Nanobody side chains at a helical surface of maleylpyruvate isomerase

The surface this nanobody covers on bacterial maleylpyruvate isomerase is built mainly from helices. It presents alanine, valine, leucine and threonine side chains, with a tyrosine and some more polar residues among them. All structures and effects described here are predictions, and none rests on a measurement.

Target sequence: MSTLYSYFRSSAAYRVRIALNLKGLAYETVPVHLVRDGGEQRKPAYRALNVNGLVPTFVEDGVNLHQSLAIIEYLEEIHPTPALLPADPVARAQVRALALDIAADIHPIDNLRVLRYLKHDLGVTDAQKDAWYVHWVMEGFTSLEARLAAQSSPGRFTFGDTPTLADCCLVPQVYNANRFRVDMTPFPRIAAVTAHCLTLDAFRRAAPEAQPDAE

Starting nanobody: QLQLVESGGGLVQAGGSLRLSCTASGFTLLMGWFRQGPGKEREFVASIFGLFGITYYADSVKGRFTISRDNAKNTLYLQMNSLKSEDTAVYYCAATNSPEGFSPLALSFFDYWGKGTRVTVSS

Co-folded model of the target and the binder:
């Protein structure tokens, strides 16, 4: 039995939910509320599972994994079909780079931990915190849009015509950006790829509003 | 096959407000409002990418109109504030289930259309 420790709005947890659904893998959700009562991820019980105090944590048959991309790569290795990475080494590297542009460069600078620290420790206003978020998401999406627009054979998804690891990262970031009312008008390729992904049931079932801890 | 039914049109004085509704008979990926004023061609007003609530607005209505959707009820809304005589038109609900050629402002992207609801803004 596979268990995912998840918060419905967490972009990183959302990535893993998409991947599990795309591979047709059943799992149990254990909610970890990141805001209520100072954040359950900060409590000793959760830190015993994941010392980083972050979601997701994936537990299966004595295996305990953290880091959404590492979890998805693990799932790719033990359940290789349907594939979330192309077979060609150059294409695999390109898909991983697109995923990391989001997971390593965009998401961390706009993560709840950073926003909370700005507001509560550095004393910024809500308007300044929102401006911080919008600035860095816009910077990241501008570069990503340019990369997608430059593809010689653009497909329905970030890379070709089947979903990949990169799509698992992109859709949660777009969801999160929309919650901060980021204007997607400058990003037609990102918007189109997101639209294609959301025609797939695997992406819709992974959405925050579809989770048992949805508010 | 997908059916769209608009409601909420009527007569309103300039500066007033109206709320239009459109109920869809099934799943939609993108929904929107278009309008056709007297002697004019049908034009884009606003659209919403359903599950995420990503919205697009014509420049002429930004800040005055708000598009929203109740996914549980398959119902699209257009809250129209600060109405002007230029907003007088038949307003059409539109939708598509297909992401091919994604163009959320373009009339040609929308496959399904309602019959329209009339909005008249008097001076």

Residues are numbered sequentially along each chain, not by an antibody scheme. Every swap is made in the binder, on the best design so far, called the parent sequence.

1. With Phe52→Leu, the binder is predicted to end up binding worse. Phe52 lies against the target's Val171, Val174, Tyr175, Thr194 and Leu198, and makes a backbone hydrogen bond to Asn178. Leucine cannot be placed reliably, so the contacts leave the cause open.

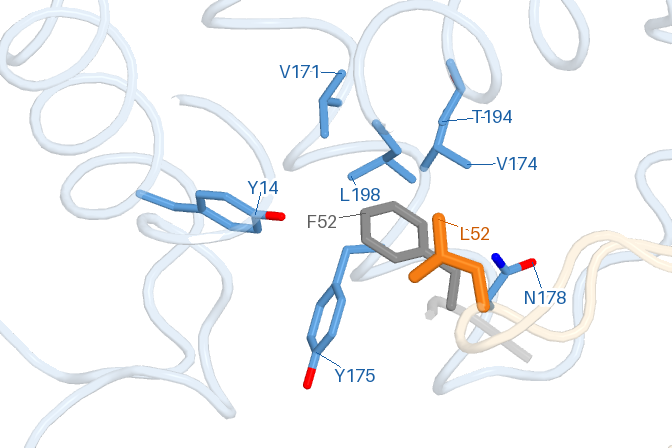
Phe52→Leu, with the old side chain gray, the new one orange, and target residues including Val174, Tyr175 and Leu198 blue. Throughout, dashed lines are the polar contacts of just the one model drawn; the discussion ignores those that don't recur across predictions.

2. The Leu51→Glu variant shows poorer predicted binding. Leu51 rests against target Arg204. Glutamate might seem a natural partner for arginine, but it finds no dependable position. Nonpolar contact with the arginine may matter more here than opposite charge.

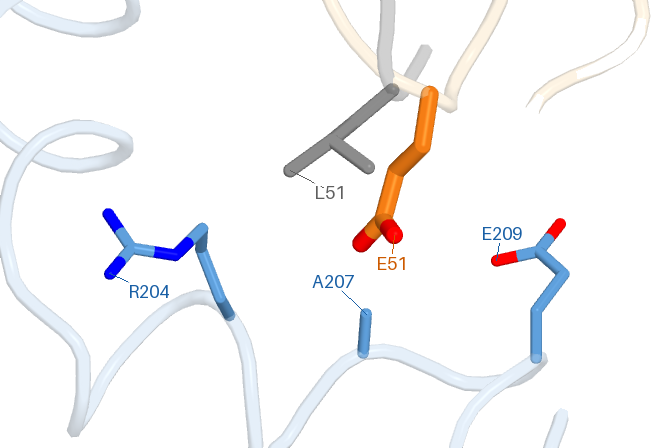
Leu51→Glu laid onto the parent's pose, near target Arg204, Ala207 and Glu209.

3. After Phe102→Val, the modelled binder holds on about as tightly as the parent sequence, which is kept. Phe102 covers the target's Ala191, Ala192 and Ala195, whereas valine meets Arg189. Binder Phe52 loses touch with target Val174 and Thr194, but new contacts may compensate, including a salt bridge from binder Lys62 to target Asp183.

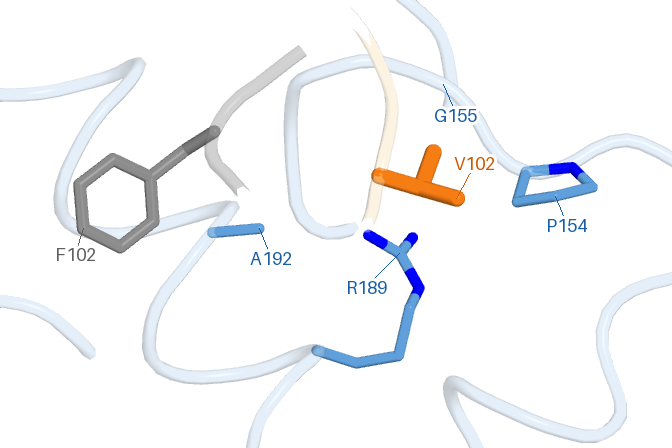
Phe102→Val, with the parent laid onto the new pose, near target Arg189 and Ala192.

4. The Pro99→Ala variant is expected to bind far more tightly than the parent sequence. Proline touches the target's Ala195, His196 and Thr199. Alanine gives up Thr199 but adds a backbone hydrogen bond to His196, plausibly because it has the amide hydrogen and flexibility that proline lacks. This variant becomes the parent sequence.

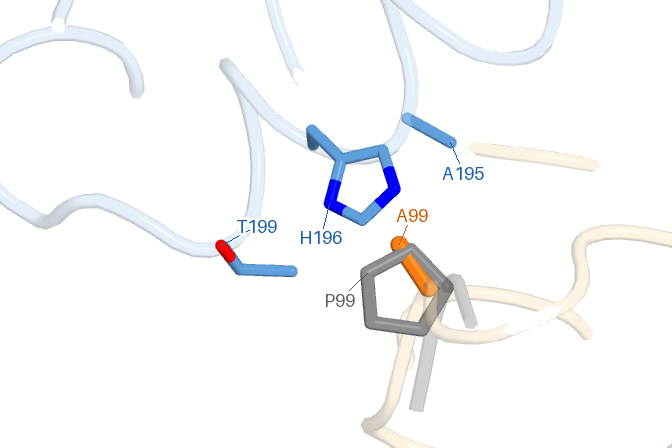
Pro99→Ala beside target Ala195, His196 and Thr199.

5. As for Phe52→Asn, the binder ends up with far worse predicted binding. The backbone hydrogen bond to target Asn178 survives, but the ring's broad packing shrinks to contact with Tyr175. A short polar side chain probably leaves this hydrophobic pocket poorly filled.

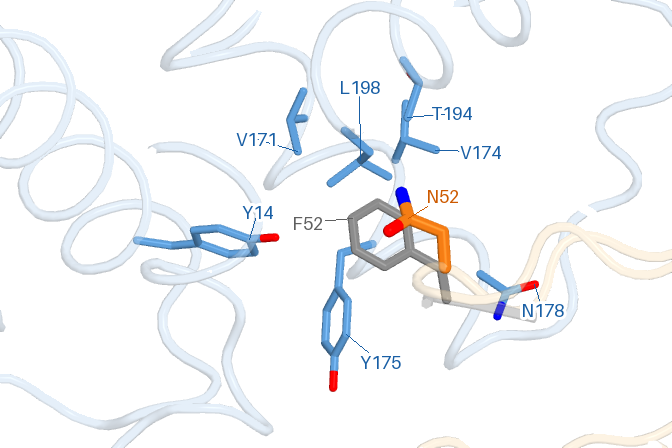
Phe52→Asn among target Val174, Tyr175, Asn178 and Leu198.

6. The Phe102→Leu variant shows much poorer computed binding. Leucine has no well-defined place on the target's Ala191, Ala192 and Ala195. Such small residues make a shallow surface, which in this parent may suit a flat ring better than a branched chain.

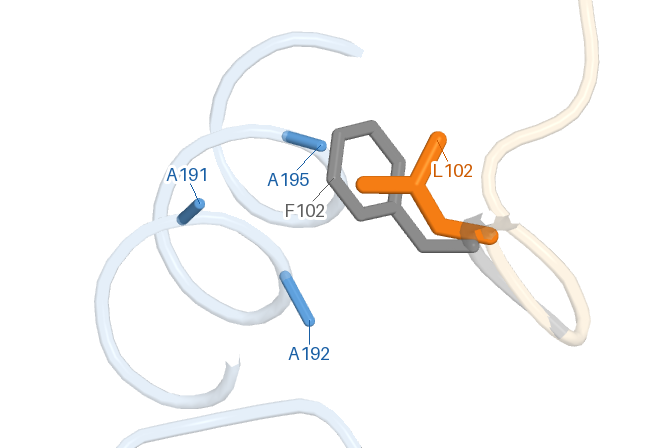
Phe102→Leu beside target Ala191, Ala192 and Ala195.

7. After Leu51→Phe, the predicted grip is about as tight as before. Leucine sits against target Arg204, while the ring only grazes Arg204, Ala207 and Glu209. Binder Phe49 gains contact with target Leu198, but the extra bulk brings no clear benefit, and Leu51 stays.

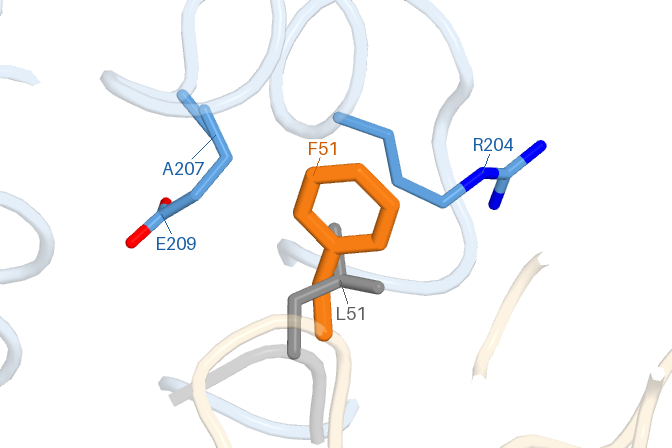
Leu51→Phe near target Arg204, Ala207 and Glu209.

8. The Ile54→Phe/Glu100→Ser variant is expected to bind far less tightly than the parent sequence. Ile54 lies against target Asn178 and Met184, and Glu100 forms a salt bridge with target Arg156. Neither replacement is placed with certainty. Crowding by the ring, loss of the charge, or both could be responsible.

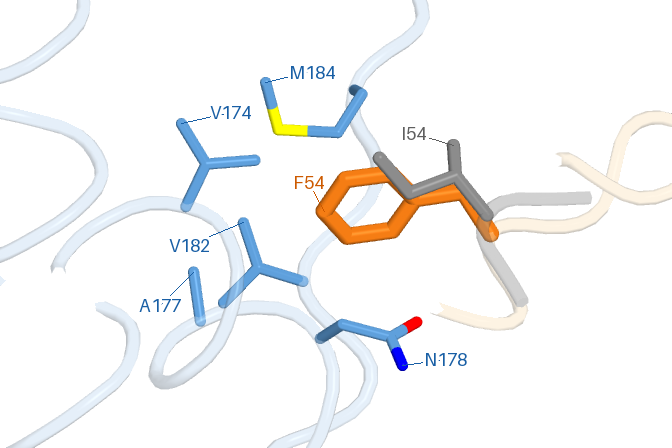
Ile54→Phe near target Val174, Asn178 and Met184.

9. With Leu29→His, the binder is predicted to bind far worse. In this parent, Leu29 contacts the target's Ala195 and Leu198. Histidine takes up no clear position, and its polar ring may be a poor match for these nonpolar neighbours.

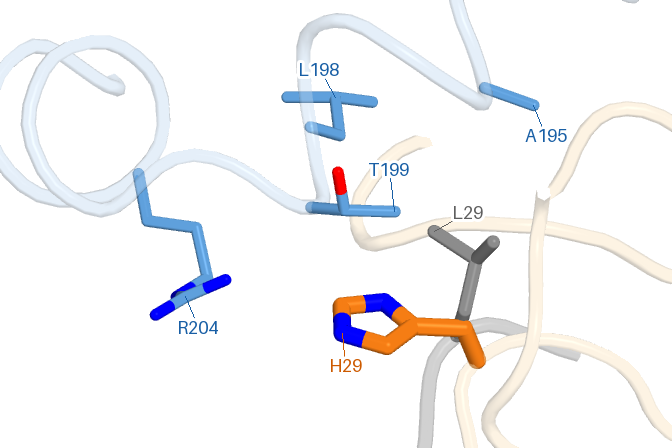
Leu29→His near target Ala195, Leu198 and Thr199.

10. The Phe49→Val/Gly50→Thr variant shows better predicted binding. Phe49 leans on target Thr194 and Ala195, whereas valine merely brushes Leu198, and binder position 50 has no lasting target contact before or after. These contacts do not explain the gain, and neither swap can be credited alone. Both pass into the parent sequence.

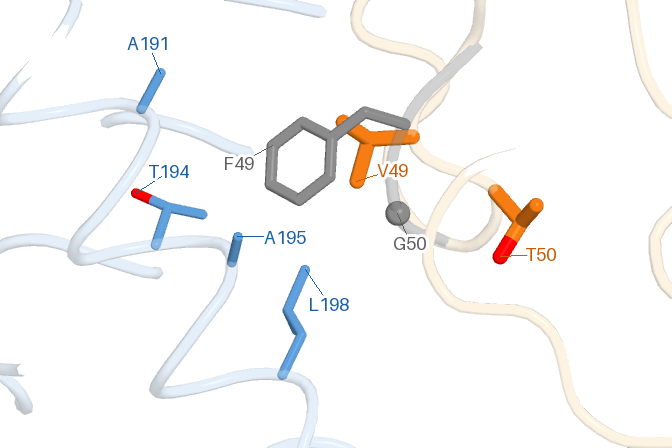
Phe49→Val/Gly50→Thr with target Thr194, Ala195 and Leu198.

11. After Leu29→Phe/Ile54→Arg, the modelled binder holds on far more loosely. Leu29 now touches target Ala195, Leu198 and Thr199, while Ile54 touches target Asn178 and Met184. Neither new side chain can be located reliably. Both add bulk and arginine adds charge, but their effects cannot be separated.

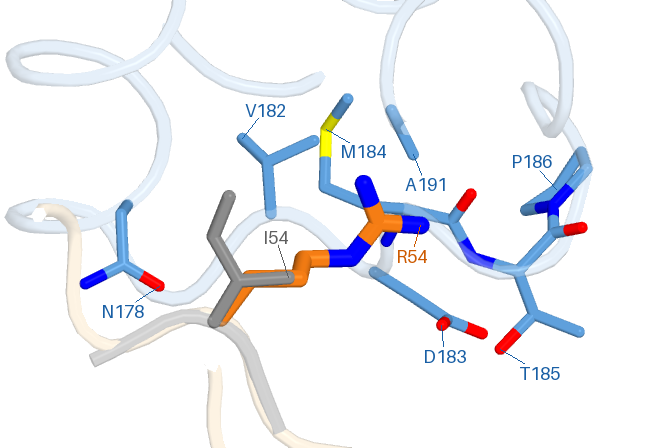
Ile54→Arg laid onto the parent's pose, near target Asn178, Asp183 and Met184.

12. Made on the current parent sequence, the Phe52→Leu variant is expected to bind about equally well. Leucine keeps the target's Val174, Tyr175 and Leu198 and makes a backbone hydrogen bond to Asn178, but loses Tyr14, Val171 and Thr194. The same swap does worse in trial 1, so its cost apparently depends on the rest of the binder. The parent is kept.

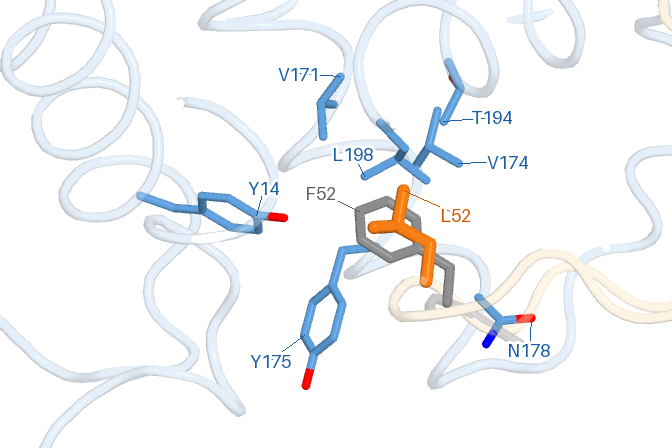
Phe52→Leu among target Tyr14, Val174, Tyr175 and Leu198.

13. As for Phe102→Val on this parent, predicted binding ends up far worse. The ring over target Ala191, Ala192 and Ala195 is removed, and valine finds no convincing position. The rearranged contacts of trial 3 may no longer be available, or may no longer make up the difference.

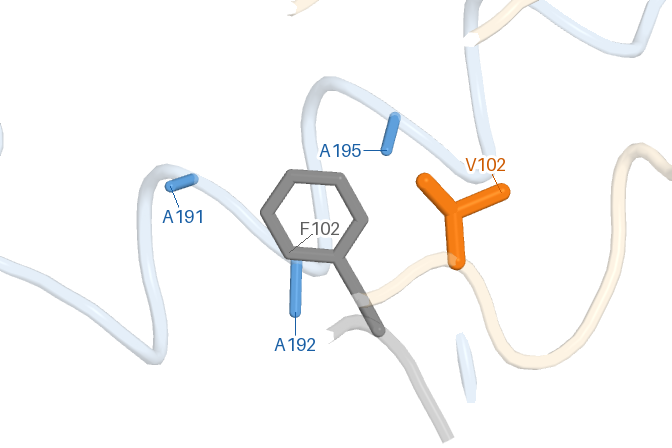
Phe102→Val laid onto the parent's pose, beside target Ala191, Ala192 and Ala195.

14. The Ile54→Leu variant shows essentially unchanged computed binding. Leucine keeps target Met184 but loses Asn178, while binder Tyr56 picks up target Thr185. A similar aliphatic side chain seems acceptable, and Ile54 remains.

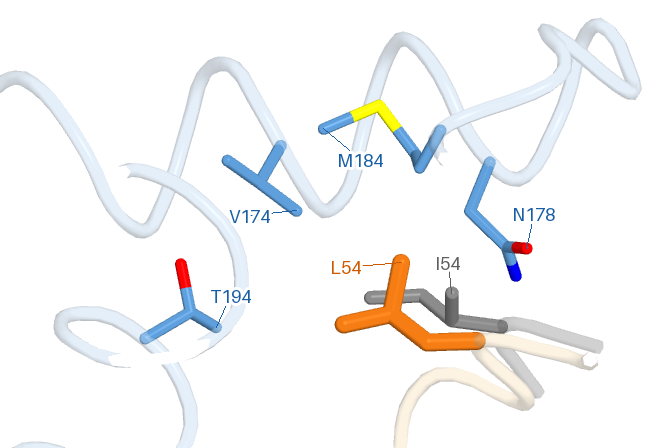
Ile54→Leu near target Val174, Asn178 and Met184.

15. After Phe52→Met, the binder is predicted to hold on more tightly. Methionine gives up the target's Tyr14 and Val171, keeps Val174, Tyr175, Thr194 and Leu198, and makes a backbone hydrogen bond to Asn178 that this parent lacks. Its flexible chain may allow that bond while still reaching Thr194, which leucine misses. The swap is carried forward.

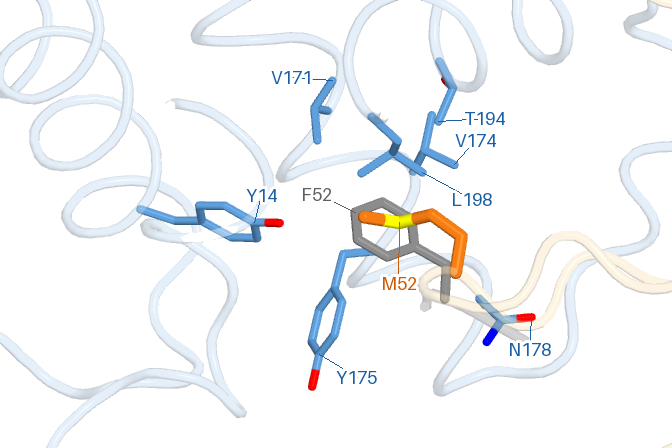
Phe52→Met among target Val174, Tyr175, Asn178, Thr194 and Leu198.

16. The Met52→Tyr variant is expected to bind far less tightly than the parent sequence. Tyrosine loses target Val174 but keeps the other contacts, reaches Val171 and hydrogen-bonds to Tyr14. The contacts alone do not explain the drop, though burying a hydroxyl may cost more than the new bond repays.

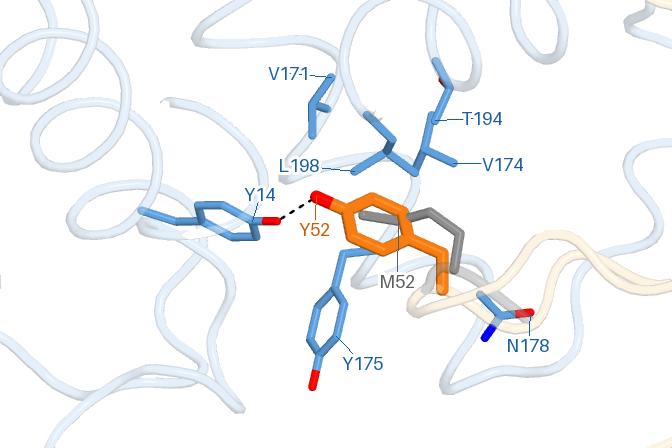
Met52→Tyr among target Tyr14, Val171, Val174 and Tyr175.

17. With Glu100→Lys, the binder ends up with far worse predicted binding. Glutamate pairs with target Arg156, whereas lysine only skims His196. Reversing the charge removes the salt bridge and probably adds repulsion.

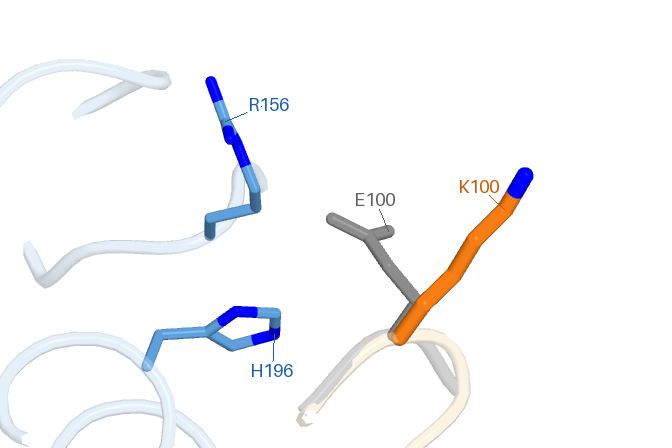
Glu100→Lys near target Arg156 and His196.

The best design is the variant from trial 15, carrying Phe49→Val/Gly50→Thr/Phe52→Met/Pro99→Ala. It is predicted to bind far better than the starting nanobody, and its interface is modelled with confidence.

Final nanobody: QLQLVESGGGLVQAGGSLRLSCTASGFTLLMGWFRQGPGKEREFVASIVTLMGITYYADSVKGRFTISRDNAKNTLYLQMNSLKSEDTAVYYCAATNSAEGFSPLALSFFDYWGKGTRVTVSS

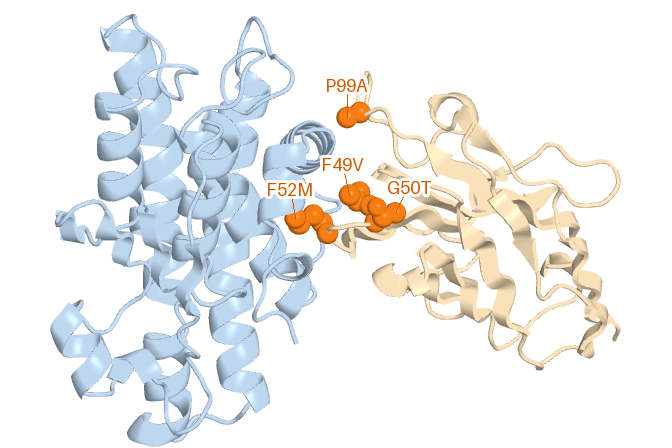
The final complex, with the target pale blue, the binder pale orange, and side chains that differ from the start as orange spheres.

The predictions favor a mostly nonpolar binding face. Binder position 52 fills the pocket formed by the target's Val174, Tyr175, Thr194 and Leu198, where methionine does best, phenylalanine serves, and leucine depends on context. Alanine is preferred to proline at binder position 99, where it makes a backbone hydrogen bond to target His196. Phe102 suits the target's alanine patch, and Glu100 supplies a negative charge for target Arg156.

Around these, the predictions favor keeping leucine at binder positions 29 and 51, with phenylalanine tolerated at 51, and isoleucine or leucine at 54. The binder's Val49 and Thr50 are favored as a pair. The swaps to avoid are those that put polar groups at 29 or 52, an acid at 51, a positive charge at 100 or, in the improved designs, a smaller aliphatic residue at 102. Large residues at 54 are also suspect, though they appear only alongside other swaps.